The starting design was an antibody Fv modelled against a DUF192 domain-containing protein from Notoacmeibacter, lying across a short helix and the loops around it. The structures and binding effects described here were all computed, and none was measured.

Target: MPAPGEPMILSTDPVPLTVEGRDDIAIMVEIATTPVETAAGLMFRKQMDNDHGMLFAFDRESRRSFWMRNTVMPLDIIFVRADGKVDSIRRGKPLDETPLRSDGKVRYVLELKAGQADAFGIEDGVVLRHPVIGG

Starting design: VH: QVQLVQSGAEVKKPGASVKVSCKASGYNIIEDALNWMRQAPGQGLEWMGWIDLFRDDIKYADKFQGRVTFTLDTSISTAYMELSRLRSDDTAVYYCARLEIEYFFFYYWGQGTLVTVSS VL: DVVMTQSPLSLPVTLGQPASISCRSSQSLVRVSGLTYLHWYLQKPGQSPQLLIYKVSNRVSGVPDRFSGSGSGTDFTLKISRVEAEDVGVYYCMQLNGNSMTFGQGTKLEIK

In silico complex, binder last:
Amino acid sequence: MPAPGEPMILSTDPVPLTVEGRDDIAIMVEIATTPVETAAGLMFRKQMDNDHGMLFAFDRESRRSFWMRNTVMPLDIIFVRADGKVDSIRRGKPLDETPLRSDGKVRYVLELKAGQADAFGIEDGVVLRHPVIGG
Amino acid sequence: QVQLVQSGAEVKKPGASVKVSCKASGYNIIEDALNWMRQAPGQGLEWMGWIDLFRDDIKYADKFQGRVTFTLDTSISTAYMELSRLRSDDTAVYYCARLEIEYFFFYYWGQGTLVTVSS
Amino acid sequence: DVVMTQSPLSLPVTLGQPASISCRSSQSLVRVSGLTYLHWYLQKPGQSPQLLIYKVSNRVSGVPDRFSGSGSGTDFTLKISRVEAEDVGVYYCMQLNGNSMTFGQGTKLEIK
């Protein structure tokens, strides 16, 4: 077998992700859209800025699973409906392959460093804004 | 040991459908994206799309959109590719292959399934 | 979509002589990370494709060192320093970028 995998680094989108009702928050995001990108995610990534995240975008709403396979940073995994409303939030423990499931059907997932959902006031029912959401 | 074993050769008439199976062993088929490729006689490989049930993410290459369906039966660890409204230029060997996400390549391939479409 | 173009499409070679296969992509394959997911496969007669080289220049374990890969950006090359009878088959470059995975048309290597 080949050597172990390396982190996938995507371009940071120029438009920040924002939280409705919190004008003070701007989250810089890498956007994952292809199966390769969504499967790789933040695997092997050792560090990330507190105001940085990865926004996963899918073609349709569905109940979805995520995990921490090969993921060494603890994460907040934020499941988001097609309209940008937060469905549910899970804490990802490093390297834990136990499936983390959305409560309902979602079209987006936002991954942040663990603790940053709380720091940004992101909880169930909060609306997230970005040109990709709703597009 | 990861293995992908495909169903046997098929002969079909134009307008029919074909369903090719790909049985996985040595890993949990729901957890990894499975890709489908085909190769017409004397031609190169053509990617048809992928299925990832863990993330519920299915994508079909534009050329096949509307004619191809990917499904999984996790109880028997088997993936299926169904191609409808067959034409003579669908004659090809069809392959399943697992995407190795840690390395971003295909390493494990099925043995191939010849589908012949003849009038 | 990224188009992969191989040259030549047919490559007759005398045993023991070198062979070189070119692969060109329609757009740069260099990712933000600096990594390039350009791979080479060999499909021997009657077999499924097998991976030879990954990420431009890394040989898979068990692949002889007479095989080497090189290139950057849009231009990539697979070289065989001394062709052996077992090297017969069709060689494909493949890229993993964006929304799809695409293969070159293939280069059929034959012994003269």
């Amino acid at each position: 077998m080949p050597a172990p995998g390396e982190p996938m680094i995507l371009s940071t989108d120029p438009v920040p992700l924002t939280v409705e009702g919190r004008d003070d928050i701007a989250i810089m995001v890498e956007i994952a859209t292809t199966p390769v990108e969504t499967a790789a995610g933040l695997m092997f990534r050792k560090q990330m800025d507190n105001d940085h995240g990865m926004l996963f975008a899918f073609d349709r709403e569905s109940r979805r699973s995520f995990w921490m396979r090969n993921t060494v940073m603890p994460l907040d995994i934020i499941f988001v409906r097609a309209d940008g409303k937060v469905d549910s939030i899970r804490r990802g423990k490093p390297l834990d392959e136990t499936p983390l499931r959305s409560d309902g059907k979602v079209r987006y997932v936002l991954e942040l460093k663990a603790g940053q959902a709380d720091a940004f006031g992101i909880e169930d029912g909060v609306v997230l804004r970005h040109p990709v959401i709703g597009g | 040991q990861v293995q992908l074993v495909q169903s046997g050769a098929e002969v079909k008439k134009p307008g029919a459908s074909v369903k090719v199976s790909c049985k996985a062993s040595g890993y949990n088929i729901i957890e990894d994206a499975l890709n489908w490729m085909r190769q017409a006689p004397g031609q190169g490989l053509e990617w048809m799309g992928w299925i990832d049930l863990f993330r519920d993410d299915i994508k079909y290459a534009d050329k096949f959109q509307g004619r191809v369906t990917f499904t999984l039966d996790t109880s028997i660890s088997t993936a299926y590719m169904e191609l409808s409204r067959l034409r003579s230029d669908d004659t090809a060997v069809y392959y399943c292959a697992r995407l190795e996400i840690e390395y971003f390549f295909f390493y494990y391939w099925g043995q191939g399934t010849l589908v012949t479409v003849s009038s | 979509d990224v188009v992969m173009t191989q040259s030549p499409l047919s490559l007759p070679v005398t045993l023991g002589q070198p062979a070189s296969i070119s692969c060109r992509s329609s757009q740069s394959l260099v990712r933000v990370s600096g990594l390039t997911y350009l791979h080479w496969y060999l499909q021997k007669p009657g077999q499924s494709p097998q991976l030879l080289i990954y990420k431009v220049s890394n040989r898979v374990s068990g692949v002889p060192d007479r095989f080497s890969g090189s290139g950057s950006g849009t231009d990539f090359t697979l070289k065989i320093s001394r062709v052996e009878a077992e090297d017969v088959g069709v060689y494909y470059c493949m890229q993993l970028n964006g929304n799809s995975m695409t293969f070159g048309q293939g280069t059929k290597l034959e012994i003269k």

Numbering runs sequentially along each chain, without an antibody scheme. Heavy-chain CDR-H2 followed the target loop from F58 to W67, while acidic CDR-H1 residues paired with target R69. CDR-H3 covered the helix at target P35 to A40 and shared the target's N-terminal stretch with the light chain.

The first design carried heavy-chain R55->K. The arginine had touched target A39 and hydrogen-bonded to the target T38 backbone, while its own backbone bonded to target R64. The prediction: a better binder. Lysine kept the R64 bond and moved onto target F66, and heavy-chain W50 took over A39. The slimmer side chain probably fitted better between helix and loop, and this design became the incumbent.

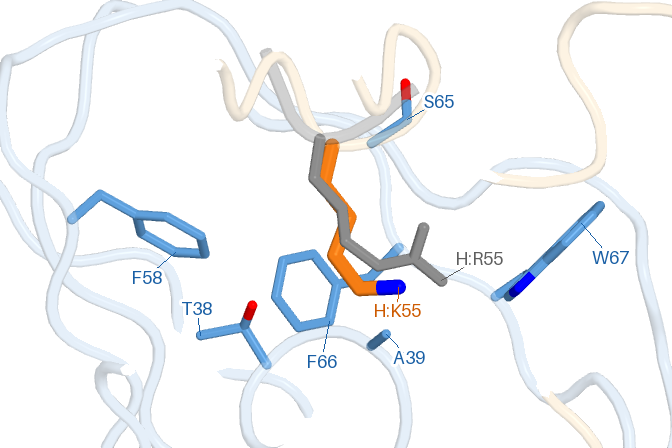
Heavy-chain R55->K near target T38, A39 and F66, with the old side chain gray, the new one orange and target residues blue. Only one of the repeated predictions is pictured each time, with dashes for its possible hydrogen bonds; only those that persist from model to model count as bonds in the text.

Heavy-chain K55->H replaced the lysine lying against target F66. With histidine, engagement was expected to be impaired. No reliable pose emerged, though a short, mostly neutral ring may have substituted poorly for a flexible, charged chain.

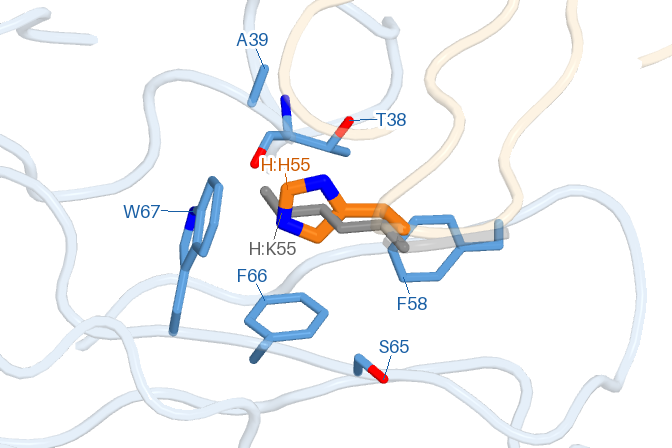
Heavy-chain K55->H near target T38, A39 and F66.

Heavy-chain Y103->F altered a CDR-H3 tyrosine that rested on target P2, A3 and P4 and hydrogen-bonded to the backbone there. The variant was predicted to engage far less strongly than the incumbent. Its placement was uncertain, but only the hydroxyl had been removed, suggesting that this group anchored the target's N-terminus.

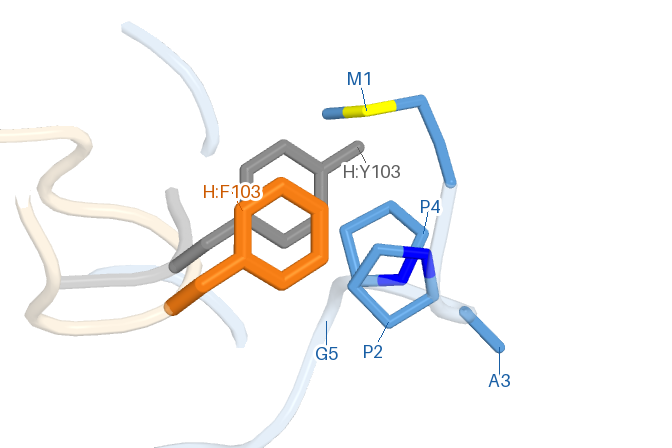
Heavy-chain Y103->F beside target M1 to G5.

Light-chain N97->Y changed a CDR-L3 residue with no lasting target contact. The computed result: a better binder, and the new incumbent. Tyrosine only grazed target T34, but heavy-chain K59 gained a bond to the target T33 backbone and heavy-chain F104 reached target A39. The benefit was plausibly indirect, with the ring settling neighbouring loops.

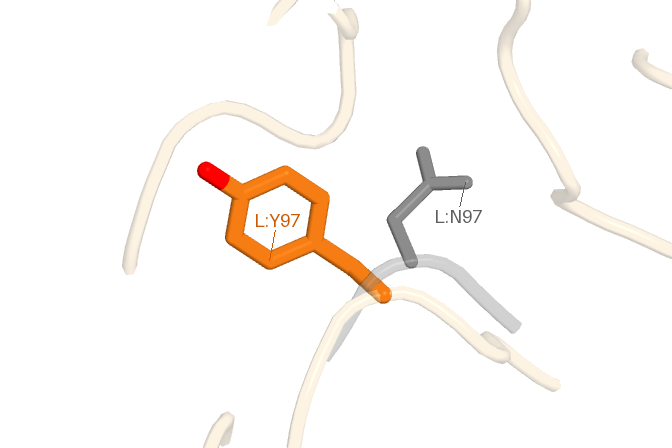
Light-chain N97->Y, with no target residue near enough to draw.

Heavy-chain K55->P returned to the residue touching target F66 and bonding to target R64. With proline, engagement was expected to be severely impaired. The complex could not be modelled confidently; proline lacks a backbone NH and restricts loop shape, either of which might have disturbed CDR-H2.

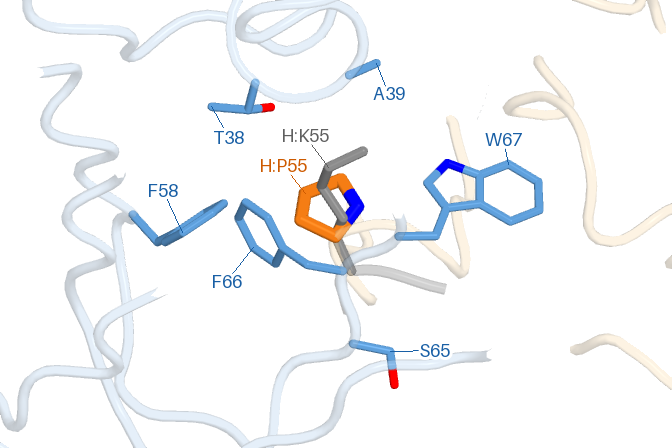
Heavy-chain K55->P near target S65, F66 and W67.

Light-chain S33->L enlarged a CDR-L1 serine that sat against target I9. This variant was predicted to engage much more weakly than the incumbent. Leucine found no stable contact, and neighbouring light-chain V32 lost target S11. Although I9 is hydrophobic, the space beside it apparently suited something small.

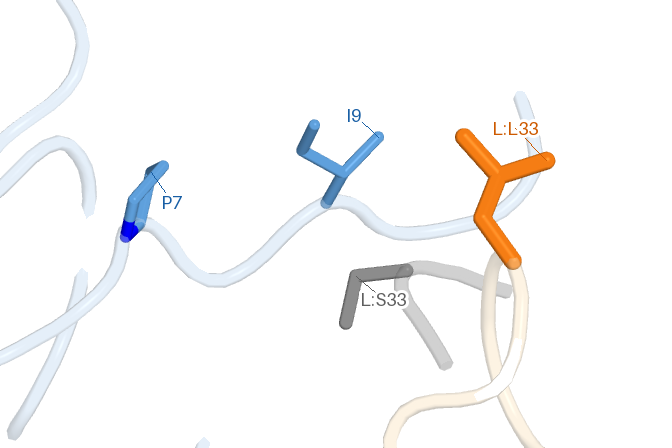
Light-chain S33->L near target P7 and I9.

Heavy-chain K55->L put a branched hydrocarbon where lysine had met target F66. The prediction: a far worse binder. No dependable pose was available to explain it, but hydrophobicity seemed unable to replace lysine's reach and charge.

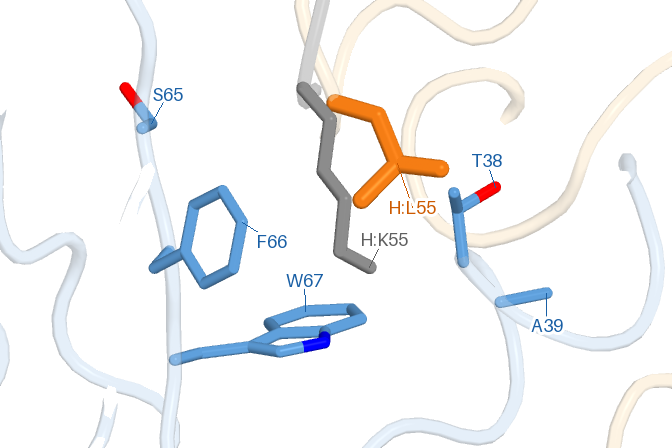
Heavy-chain K55->L, laid onto the earlier design's pose, near target A39, F66 and W67.

Light-chain L35->N made a polar residue of the CDR-L1 leucine resting on target E6. With asparagine, engagement was expected to suffer greatly. The amide hydrogen-bonded to E6, but an exposed bond competes with water and probably could not repay the lost packing.

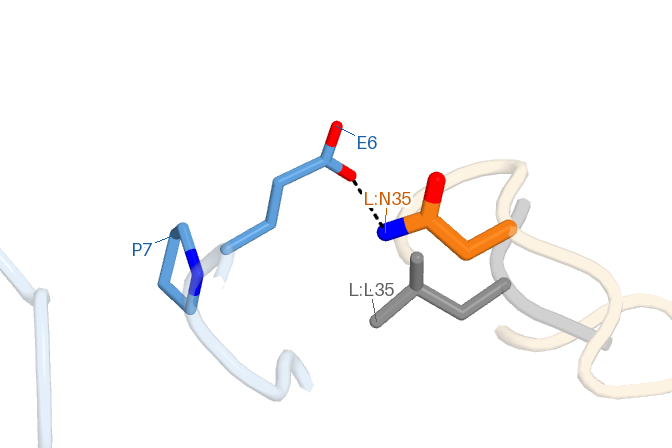
Light-chain L35->N beside target E6 and P7.

Light-chain S33->V placed a compact, branched residue where serine had touched target I9. The variant was computed to engage less strongly than the incumbent. Like leucine, valine held no steady contact, and its milder penalty was consistent with a preference for small size.

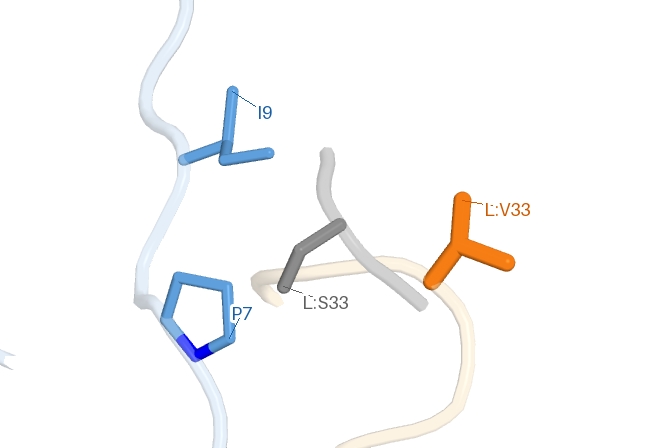
Light-chain S33->V near target P7 and I9.

Light-chain L35->Y exchanged the leucine on target E6 for an aromatic ring. The modelled outcome: a far worse binder. Tyrosine both touched and hydrogen-bonded to E6, yet heavy-chain K59 lost target T33 and T34. The extra bulk may have shifted the wider interface.

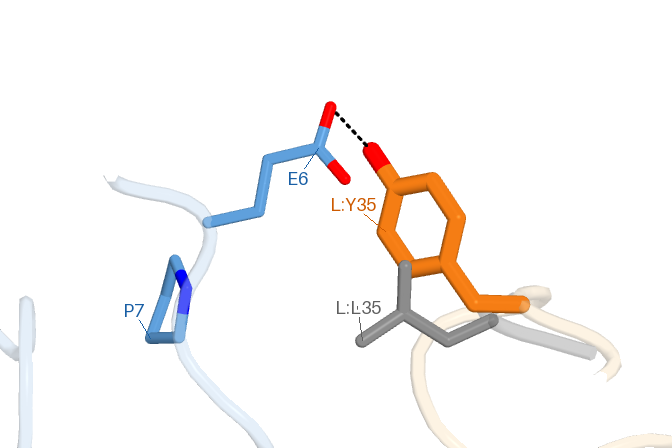
Light-chain L35->Y beside target E6 and P7.

Light-chain G98->K added a side chain to a CDR-L3 glycine that brushed target T34 and P35. With lysine, engagement was expected to fall sharply. Its backbone bonded to T34, while light-chain R31 and Y37 lost target M8. The loop may have needed glycine's compactness or flexibility.

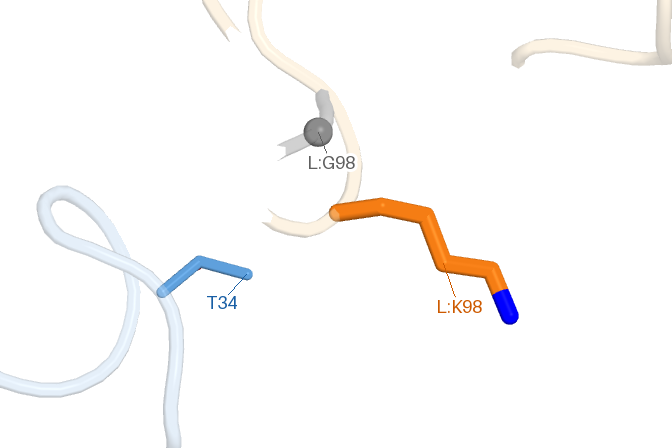
Light-chain G98->K beside target T34.

Light-chain N99->H altered the adjacent residue, which had only skimmed target T33, T34 and P35. The variant was predicted to engage about as strongly as the incumbent and was not kept. Histidine lay more fully against T33 and T34, but that packing apparently added little.

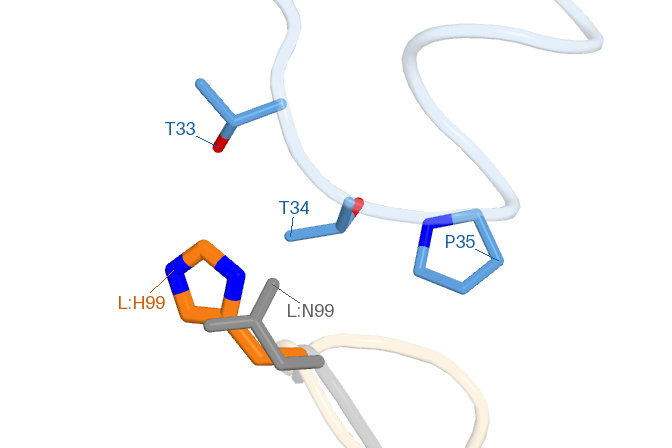
Light-chain N99->H near target T33, T34 and P35.

Light-chain R31->Y replaced a CDR-L1 arginine that touched target M8 and formed a salt bridge with target E37. The prediction: a better binder, which became the incumbent. Tyrosine gave up the bridge but covered target M8 and L10, and light-chain V32 gained a backbone-to-backbone bond with target I9. Hydrophobic packing and backbone pairing probably outweighed the lost charge pair.

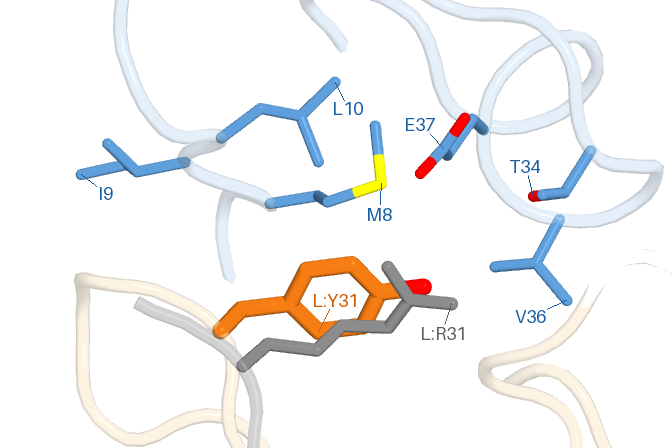
Light-chain R31->Y near target M8, I9, L10 and E37.

Light-chain S100->A removed a hydroxyl from a CDR-L3 residue with no persistent target contact. With alanine, engagement was expected to be preserved. Alanine also stayed clear of the target, which likely explained the tolerance, and the incumbent stood.

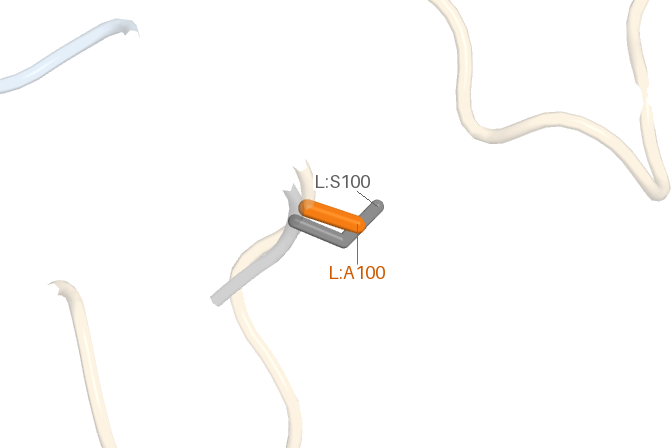
Light-chain S100->A, with no target residue near enough to draw.

Heavy-chain K55->F substituted an aromatic ring for the lysine on target F66. The variant was computed to engage far less strongly than the incumbent. Phenylalanine touched target F66 and W67, but heavy-chain F54 lost its backbone bond to target S65. Accommodating the ring may have pulled the backbones apart.

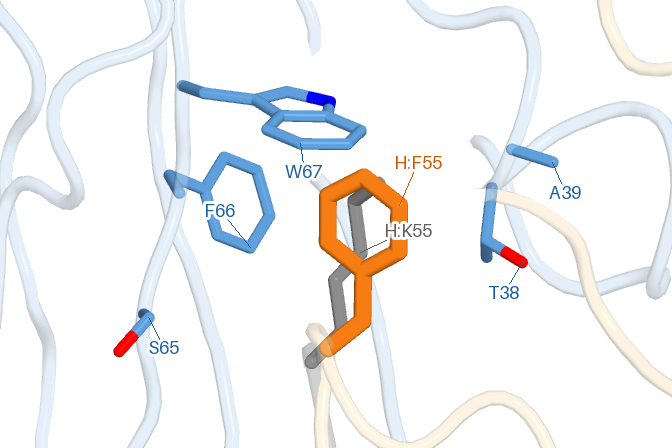
Heavy-chain K55->F near target S65, F66 and W67.

Heavy-chain F54->L changed the residue that made that bond and nestled against target S65, F66, W67 and P99. The prediction: essentially no change in binding, so phenylalanine stayed. Leucine retained all these contacts, suggesting that hydrophobic bulk sufficed without aromaticity.

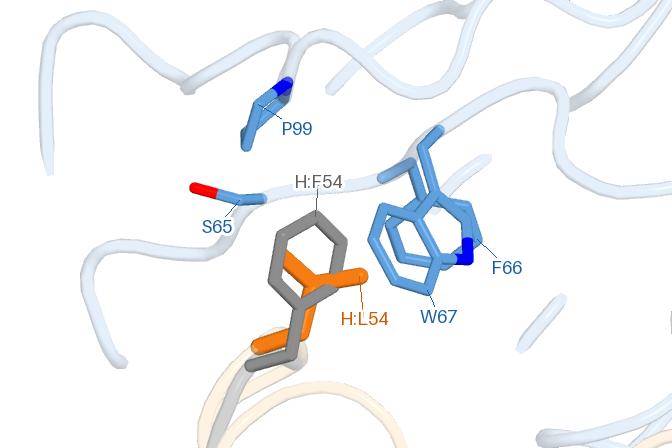
Heavy-chain F54->L among target S65, F66, W67 and P99.

Heavy-chain E31->D shortened a CDR-H1 glutamate that touched target W67 and held target R69 through a salt bridge and a backbone bond. With aspartate, engagement was expected to hold steady, and the incumbent remained. The links to R69 survived while the W67 contact disappeared, so that packing seemed dispensable.

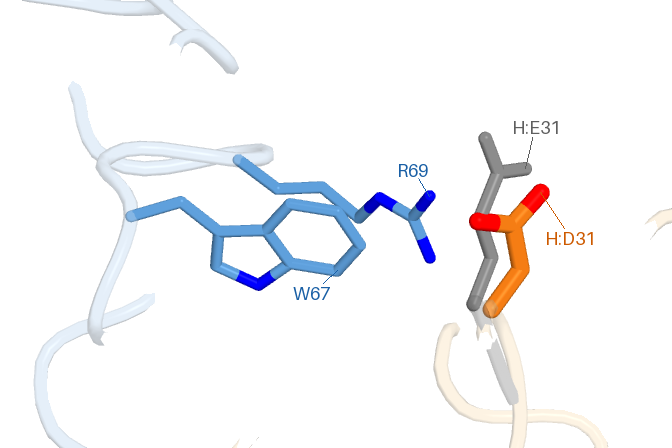
Heavy-chain E31->D beside target W67 and R69.

The best design overall combined heavy-chain R55->K + light-chain N97->Y + light-chain R31->Y. It was predicted to bind far better than the start, with a confidently modelled interface.

Final design: VH: QVQLVQSGAEVKKPGASVKVSCKASGYNIIEDALNWMRQAPGQGLEWMGWIDLFKDDIKYADKFQGRVTFTLDTSISTAYMELSRLRSDDTAVYYCARLEIEYFFFYYWGQGTLVTVSS VL: DVVMTQSPLSLPVTLGQPASISCRSSQSLVYVSGLTYLHWYLQKPGQSPQLLIYKVSNRVSGVPDRFSGSGSGTDFTLKISRVEAEDVGVYYCMQLYGNSMTFGQGTKLEIK

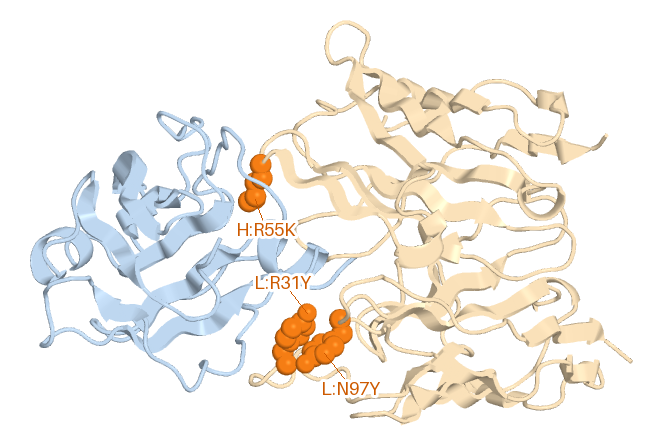
The final complex, with the target pale blue, the binder pale orange and side chains differing from the start as orange spheres.

The predictions favored a binder that paired with the backbone of the target's loops while covering its helix with hydrophobic residues such as heavy-chain W50 and F104. Along target R60 to R69, the preferred heavy chain offered phenylalanine or leucine at 54, lysine at 55 and either acid at 31, with further salt bridges from the untested D32 and D56. The target's N-terminal stretch was best served by tyrosines at heavy-chain 103 and light-chain 31, with light-chain S33 and L35 alongside. Light-chain CDR-L3 did best with tyrosine at 97 and glycine at 98, and tolerated the changes tried at 99 and 100. The predictions argued against removing the heavy-chain Y103 hydroxyl, replacing heavy-chain K55, enlarging light-chain S33 or G98, or exchanging light-chain L35 for a hydrogen-bonding side chain.